The target was a phosphate ABC transporter substrate-binding protein from Gammaproteobacteria, possibly a single domain of it. Its site spanned helices, strands and loops, mixing nonpolar side chains with charged ones. The binder was a 121-residue nanobody, and each step tested replacements in it against the baseline, the best design so far. All structures and outcomes here were predicted by computation, not measured in an assay.

Target sequence: MRKILCTILFLSFSTSTLAEISVIVHKGNTNSFNKNVISNIFLGKIKTFPDGSVAIPIKQEDESINTRFSVEALKKSPSQLKAYWAKLLFTGKGIPPKAVANDIEVLELVNSNPNIIGYIDSNKVTDSVKVIATY

Starting nanobody: QVQLQESGGGLEQPGGSLRLSCATSGVLSDIDLIGWYRQAPGKQRELVATFLSEGDIYYADFVEGRFTISRDNAKNTVYLQMNGLRPEDTAVYYCHAIRLDLRTIRLNEYWGQGTQVTVSS

Here is the predicted structure of the unmutated complex.
């Protein structure tokens, strides 16, 4: 008698969860922020924090977090954001945010410079910086 | 503090090719924006192609896939490969760079002297 072994195949489905993005500033930054002010800074529409100090937005080289920030915070596809910045650059109206390598570099710059505003994976936030919004 | 030196311009026939080079005096990876502008006689300077970051490139619509920007960080050089040249591509081509110094909050803009590209009709 041959025993028939029924192999039950368990398909595990991984649910994708989108990592939350935190916008961060220097801990000494006491400005009040809303998402419009944040978007306008990252789009170069305003060049200062509400208190009049210079605001310098930085971005990352990591395509995944950049794409999510562009879509969710800036309401632009990556191609729309590229065209937006090319137009501003060509007309002398602004330059895109300086790109840095990763979350660690963003944290170091924000912690050391009160003029810098950046964004990182919320899971990478430390208490060395101040979170002003999440997406 | 950054010096830009263009080379590789010249006279070509329609449909021909040229490769422009922009040698930088500093470390290319320290430059935030670098690319090419052109200025034809009697026209305003216009963006041709630029790196918006190391991994993000913009081409003007008139390029129509004919030009390719590239970089060699080891040689501190940016290139513009120009194929399918047309008489309307006749211009002085300028290398343009921007460096933002995050320590001093200074934006520094640099232009090369330009290289002439002439496409006969």
């Amino acid at each position: 008698m041959r025993k028939i072994l029924c192999t039950i195949l368990f398909l595990s489905f991984s649910t994708s969860t989108l990592a939350e993005i935190s916008v961060i500033v220097h801990k000494g930054n006491t400005n009040s922020f809303n998402k419009n002010v944040i978007s306008n800074i990252f789009l170069g529409k305003i060049k200062t924090f509400p208190d009049g100090s210079v605001a310098i937005p930085i971005k990352q080289e990591d395509e995944s977090i950049n794409t999510r920030f562009s879509v969710e915070a800036l309401k632009k596809s990556p191609s729309q954001l590229k065209a937006y910045w090319a137009k501003l650059l060509f007309t002398g109206k602004g330059i895109p945010p300086k790109a840095v390598a990763n979350d660690i570099e963003v944290l170091e710059l924000v912690n050391s410079n009160p003029n810098i505003i950046g964004y990182i994976d919320s899971n990478k936030v430390t208490d060395s910086v101040k979170v002003i919004a999440t997406y | 503090q950054v010096q830009l030196q263009e080379s590789g311009g010249g006279l070509e026939q329609p449909g021909g090719s040229l490769r422009l080079s922009c040698a930088t005096s500093g470390v290319l990876s320290d430059i935030d924006l670098i690319g090419w502008y052109r200025q034809a006689p009697g026209k305003q300077r216009e963006l041709v192609a630029t790196f918006l970051s190391e991994g993000d490139i913009y081409y003007a619509d008139f390029v129509e896939g004919r030009f390719t920007i590239s970089r060699d960080n080891a040689k501190n050089t940016v290139y513009l490969q120009m194929n399918g040249l047309r008489p309307e591509d006749t211009a002085v081509y300028y290398c343009h760079a921007i460096r933002l110094d995050l320590r001093t909050i200074r934006l520094n803009e640099y232009w090369g002297q330009g290289t002439q590209v002439t496409v006969s009709s």

Numbering runs sequentially along each chain, without an antibody scheme.

## Step 1: Positions 55 and 102

With p.Gly55Asn and p.Leu102Tyr, the design scored far below the baseline. In CDR3, Leu102 had nestled against the target's Lys98, Leu109 and Ile116, while CDR2's Gly55 only grazed the target's Glu61. The variant had no reliable pose, so contacts could not explain the drop.

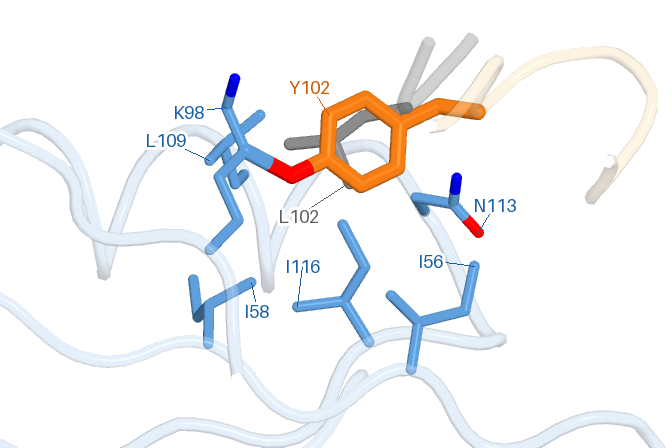
The replacement p.Leu102Tyr near target Lys98, Leu109 and Ile116, with the old side chain gray, the new one orange and target residues blue. Each close-up shows one of several predicted models, with close polar atoms joined by dashes; some don't hold up in repeat predictions, and the text doesn't count them.

## Step 2: Positions 56 and 58

The pair p.Asp56Leu and p.Tyr58Glu fell far below the baseline. In CDR2, Asp56 had formed a salt bridge with the target's Lys82, and Tyr58 had rested on target Lys82 and Ala86. Removing both the charge pair and the ring may explain why no convincing pose emerged.

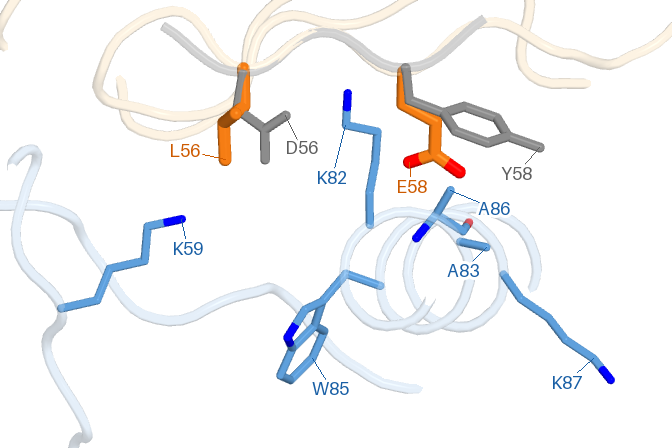
The replacements p.Tyr58Glu and p.Asp56Leu, overlaid on the earlier pose, near target Lys82 and Ala86.

## Step 3: Positions 57, 98 and 102

Combining p.Ile57Tyr, p.Ile98Leu and p.Leu102His gave a score far below the baseline. The binder's Ile57 had made a backbone hydrogen bond to target Lys82, and its Ile98 had touched target Ile95. Placement again became uncertain, leaving the cause unresolved.

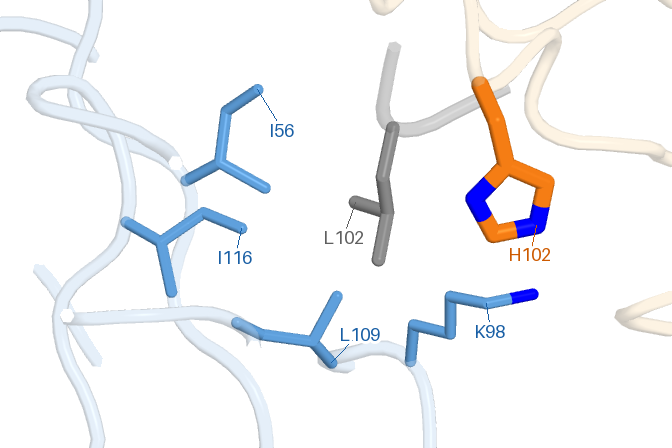
The replacement p.Leu102His, overlaid on the earlier pose, near target Leu109 and Ile116.

## Step 4: Positions 56 and 58

The variant carrying p.Asp56Phe and p.Tyr58Phe scored below the baseline. The pose shifted, and the binder's Phe58 lay against target Ala86 and Phe90. Phe56 touched target Lys82 but could not form a salt bridge, a possible cost that new contacts elsewhere did not offset.

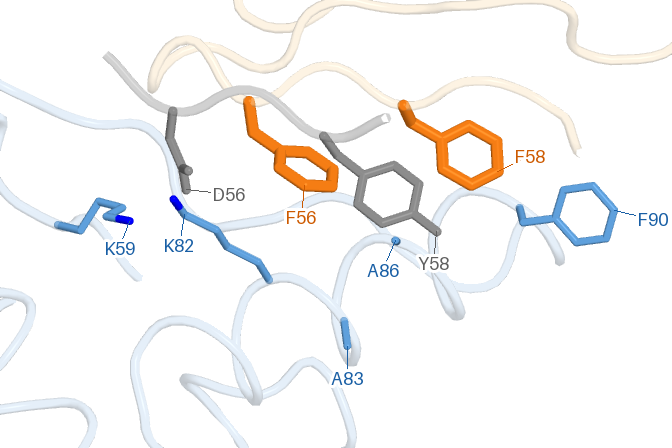
The replacements p.Tyr58Phe and p.Asp56Phe near target Lys82, Ala86 and Phe90.

## Step 5: Positions 105 and 107

Together, p.Ile105Asp and p.Leu107Gln scored above the baseline and were carried forward. In CDR3, Asp105 kept contact with target Ile56 but lost target Val54 and Asn115, while Gln107 still touched target Ile95. These contacts hardly explained the gain, which may have come from new hydrogen bonds between CDR2 and the target's Glu61.

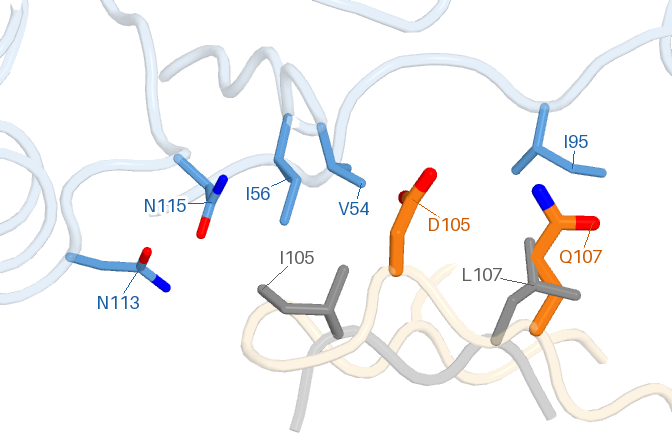
The replacements p.Ile105Asp and p.Leu107Gln near target Ile56 and Ile95.

## Step 6: Positions 54, 58 and 105

Introducing p.Glu54Tyr, p.Tyr58Phe and p.Asp105Ile lifted the score above the baseline, and all three were kept. Tyr54 removed a negative charge beside the target's Glu61, hydrogen-bonded to that residue and reached target Ala99.

In a shifted pose, the binder's Phe58 added target Trp85, Leu89 and Phe90 to its contacts, a nonpolar surface suited to a ring without a hydroxyl. The restored Ile105 met target Ile56, Asn113, Asn115 and Ile116. No single replacement could be credited, and Phe58 had also featured in the lower-scoring step 4.

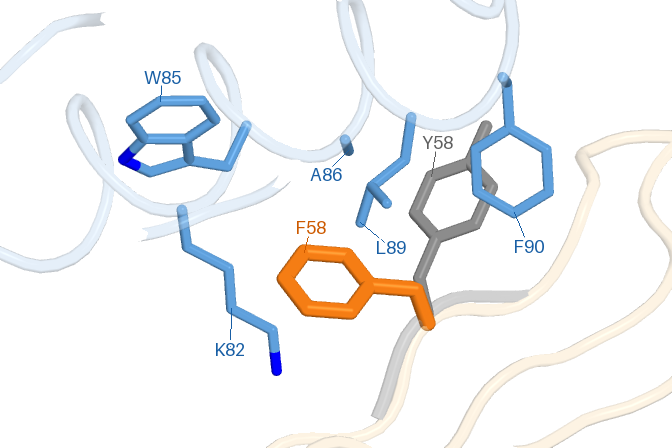
The replacement p.Tyr58Phe, with the old binder overlaid on the new pose, near target Trp85, Leu89 and Phe90.

## Step 7: Positions 54 and 102

With p.Tyr54Lys and p.Leu102Tyr, the score dropped far below the baseline. Despite its complementary charge, Lys54 merely touched target Glu61, losing the hydrogen bond and the contact with target Ala99. The binder's Tyr102 kept leucine's contacts and added target Ile56, so more contacts there did not guarantee a better design.

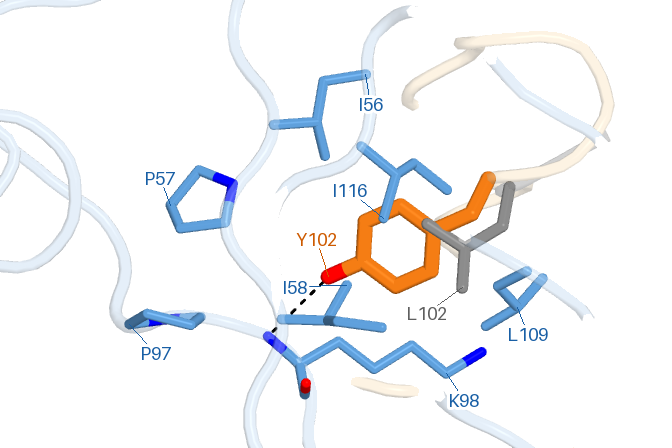
The replacement p.Leu102Tyr near target Ile56, Leu109 and Ile116.

## Step 8: Positions 54 and 105

The replacements p.Tyr54Asn and p.Ile105Tyr also scored far below the baseline. The shorter Asn54 only brushed the surface that tyrosine had covered. The binder's Tyr105 gained a hydrogen bond to target Asn113 but lost target Ile116, suggesting that one polar bond could not repay the lost packing.

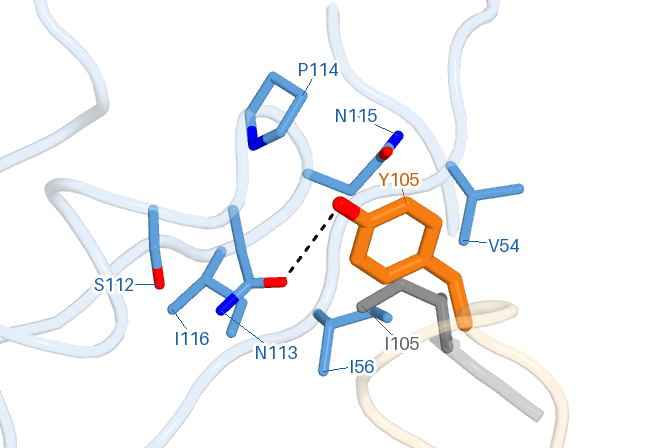
The replacement p.Ile105Tyr near target Ile56, Asn113 and Ile116.

## Step 9: Positions 100 and 105

Pairing p.Leu100Glu with p.Ile105Thr put the design below the baseline. CDR3's Glu100 kept leucine's contacts with target Lys98 without gaining a salt bridge. The smaller Thr105 lost target Asn113 and Ile116, which may have contributed.

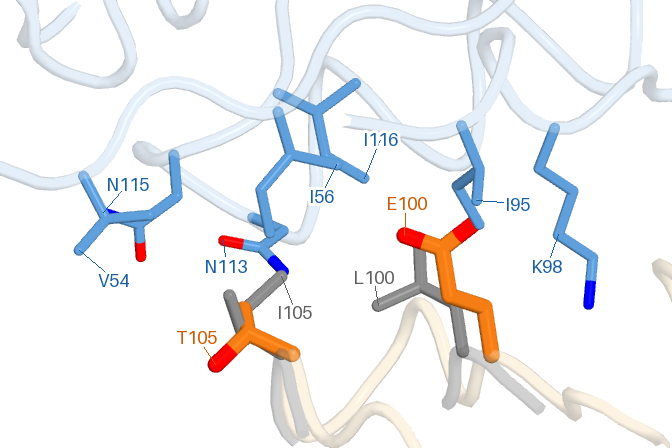
The replacements p.Ile105Thr and p.Leu100Glu near target Ile56, Lys98 and Ile116.

## Step 10: Positions 54 and 56

A design with p.Tyr54Trp and p.Asp56Ile came in below the baseline. Trp54 lay on target Pro97, Lys98 and Ala99 but left Glu61, so a larger ring did not reproduce tyrosine's role. The binder's Asp56 had been only marginally involved, and its isoleucine successor made no lasting contact.

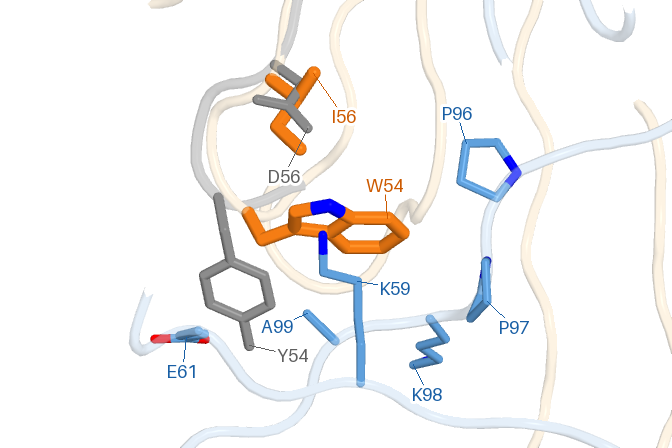
The replacements p.Tyr54Trp and p.Asp56Ile near target Glu61, Pro97 and Ala99.

## Step 11: Positions 56 and 58

The score for p.Asp56Tyr with p.Phe58Leu was far below the baseline. The binder's Tyr56 found a hydrogen bond to target Glu63, but its Leu58 kept only target Ala86 and Phe90. Leucine probably covered too little of this helical face.

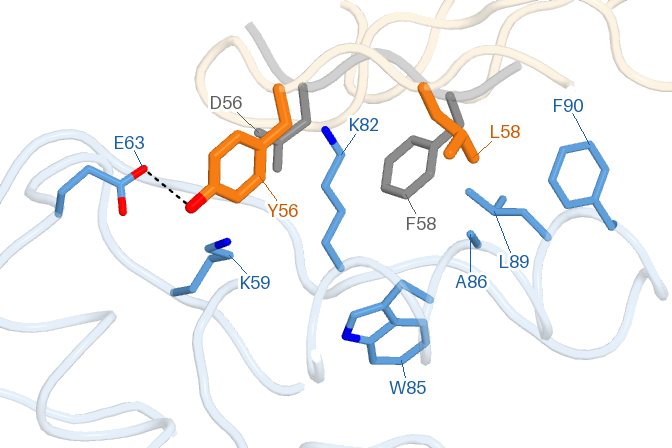
The replacements p.Phe58Leu and p.Asp56Tyr near target Glu63, Trp85 and Phe90.

## Step 12: Positions 59 and 105

Making p.Tyr59Phe and p.Ile105Phe left the design below the baseline. Either ring at CDR2 position 59 only skimmed target Phe90. Phe105 lost target Ile116, and the binder's Leu100 lost its backbone hydrogen bond to target Lys98, hinting that the ring unsettled CDR3.

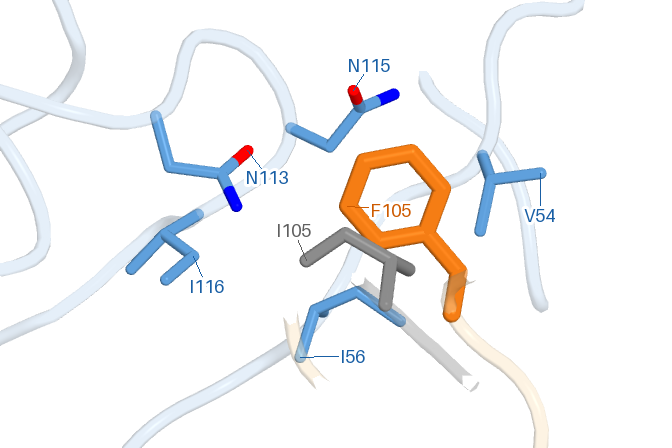
The replacement p.Ile105Phe near target Ile56, Asn115 and Ile116.

## Step 13: Positions 30 and 50

With p.Asp30Gln and p.Thr50Glu, the variant landed far below the baseline. CDR1 position 30 had no stable contact before or after. In CDR2, Glu50 pressed against target Leu89, which threonine had scarcely reached. Shielding a charge from water without a partner is costly, a plausible explanation here.

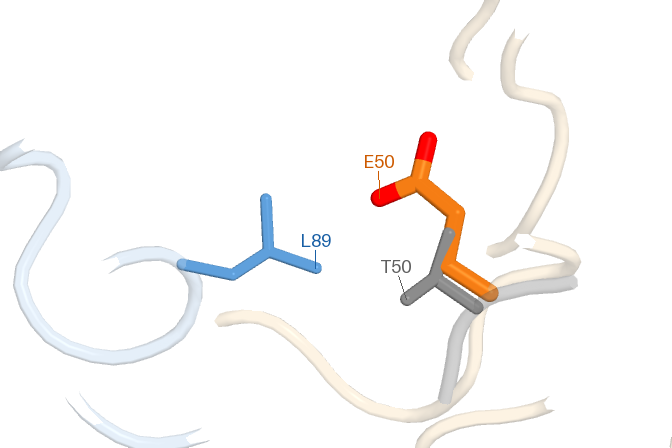
The replacement p.Thr50Glu beside target Leu89.

## Step 14: Positions 52 and 57

The combination of p.Leu52Glu and p.Ile57Thr scored above the baseline and replaced it. CDR2's Glu52 retained leucine's contact with target Pro96 and added a salt bridge to target Lys59. With Thr57, the binder regained a backbone hydrogen bond to target Lys82. Either interaction could have helped.

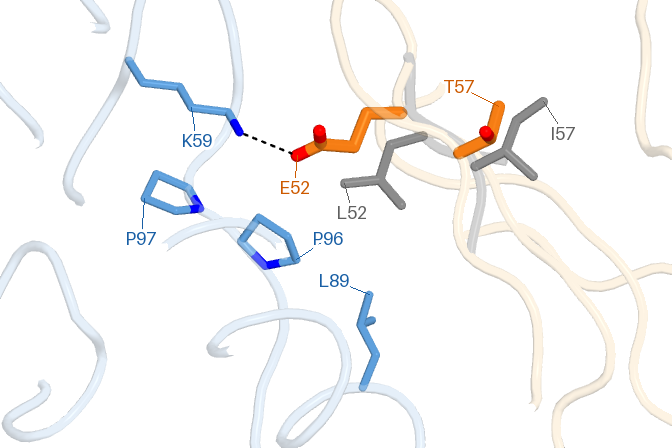
The replacements p.Leu52Glu and p.Ile57Thr near target Lys59 and Pro96.

## Step 15: Positions 56 and 98

Adding p.Asp56Thr and p.Ile98Ser raised the score above the baseline, and both were retained. The binder's Thr56 touched target Lys82 as aspartate had, while its Ser98 nearly lost target Ile95. Those contacts did not explain the gain, although the binder's Gln107 now met target Ile95 and its Tyr54 reached target Ala101.

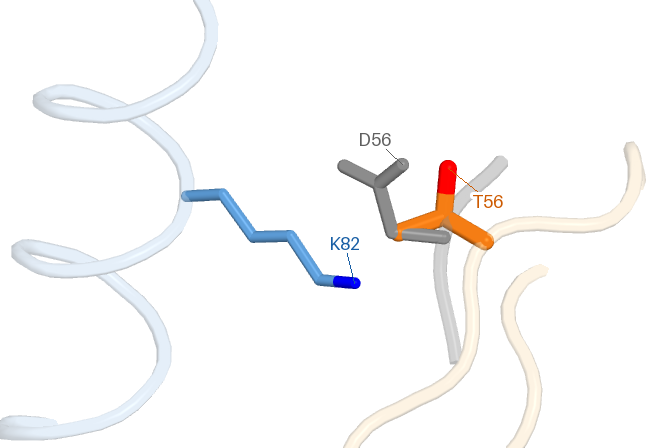
The replacement p.Asp56Thr beside target Lys82.

## Step 16: Positions 50 and 105

With p.Thr50Asp and p.Ile105Thr, the design scored far below the baseline. Thr105 kept isoleucine's contacts, and Asp50 formed a salt bridge with target Lys82. However, the pose shifted, and the binder's framework Leu47 lost target Leu89 and Phe90. As in step 13, an acid may have disturbed this nonpolar region.

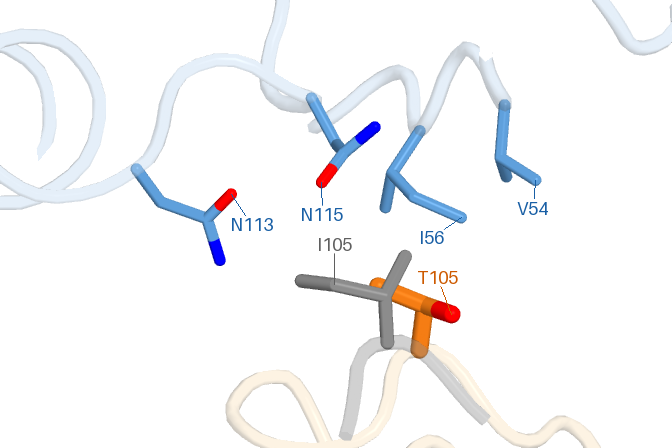
The replacement p.Ile105Thr near target Ile56 and Asn115.

## The resulting design

The best design came from step 15 and scored far above the starting nanobody, with a confidently predicted interface. It carried p.Leu52Glu, p.Glu54Tyr, p.Asp56Thr, p.Ile57Thr, p.Tyr58Phe, p.Ile98Ser and p.Leu107Gln.

Final nanobody: QVQLQESGGGLEQPGGSLRLSCATSGVLSDIDLIGWYRQAPGKQRELVATFESYGTTFYADFVEGRFTISRDNAKNTVYLQMNGLRPEDTAVYYCHASRLDLRTIRQNEYWGQGTQVTVSS

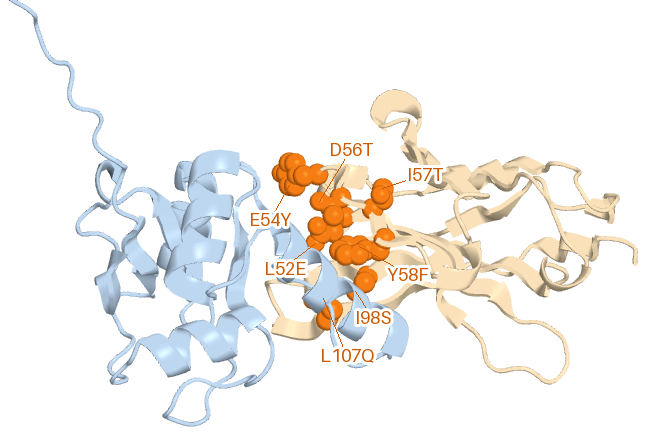
The final complex, with the target pale blue, the binder pale orange and side chains that differ from the start as orange spheres.

## What the predictions favored

The predictions favored nonpolar cover for the target's helical face around Trp85, Ala86, Leu89 and Phe90, supplied by the binder's Phe58 and Leu47. They also favored Tyr54 lying across target Glu61 and Ala99. In CDR3, the preferred design kept aliphatic side chains, with Leu102 on target Leu109 and Ile105 on target Ile56, although Asp105 had appeared in one improvement.

Acids suited the binder at positions 32 and 52, where they paired with target Lys98 and Lys59. Near target Lys82, the favored design used small polar threonines at binder positions 56 and 57.

The binder choices to avoid were acids at 50, large hydrophobic side chains at 56, rings at 102 or 105, and the tested alternatives to Tyr54 and Phe58. Because replacements always came in groups, each of these preferences remained an inference.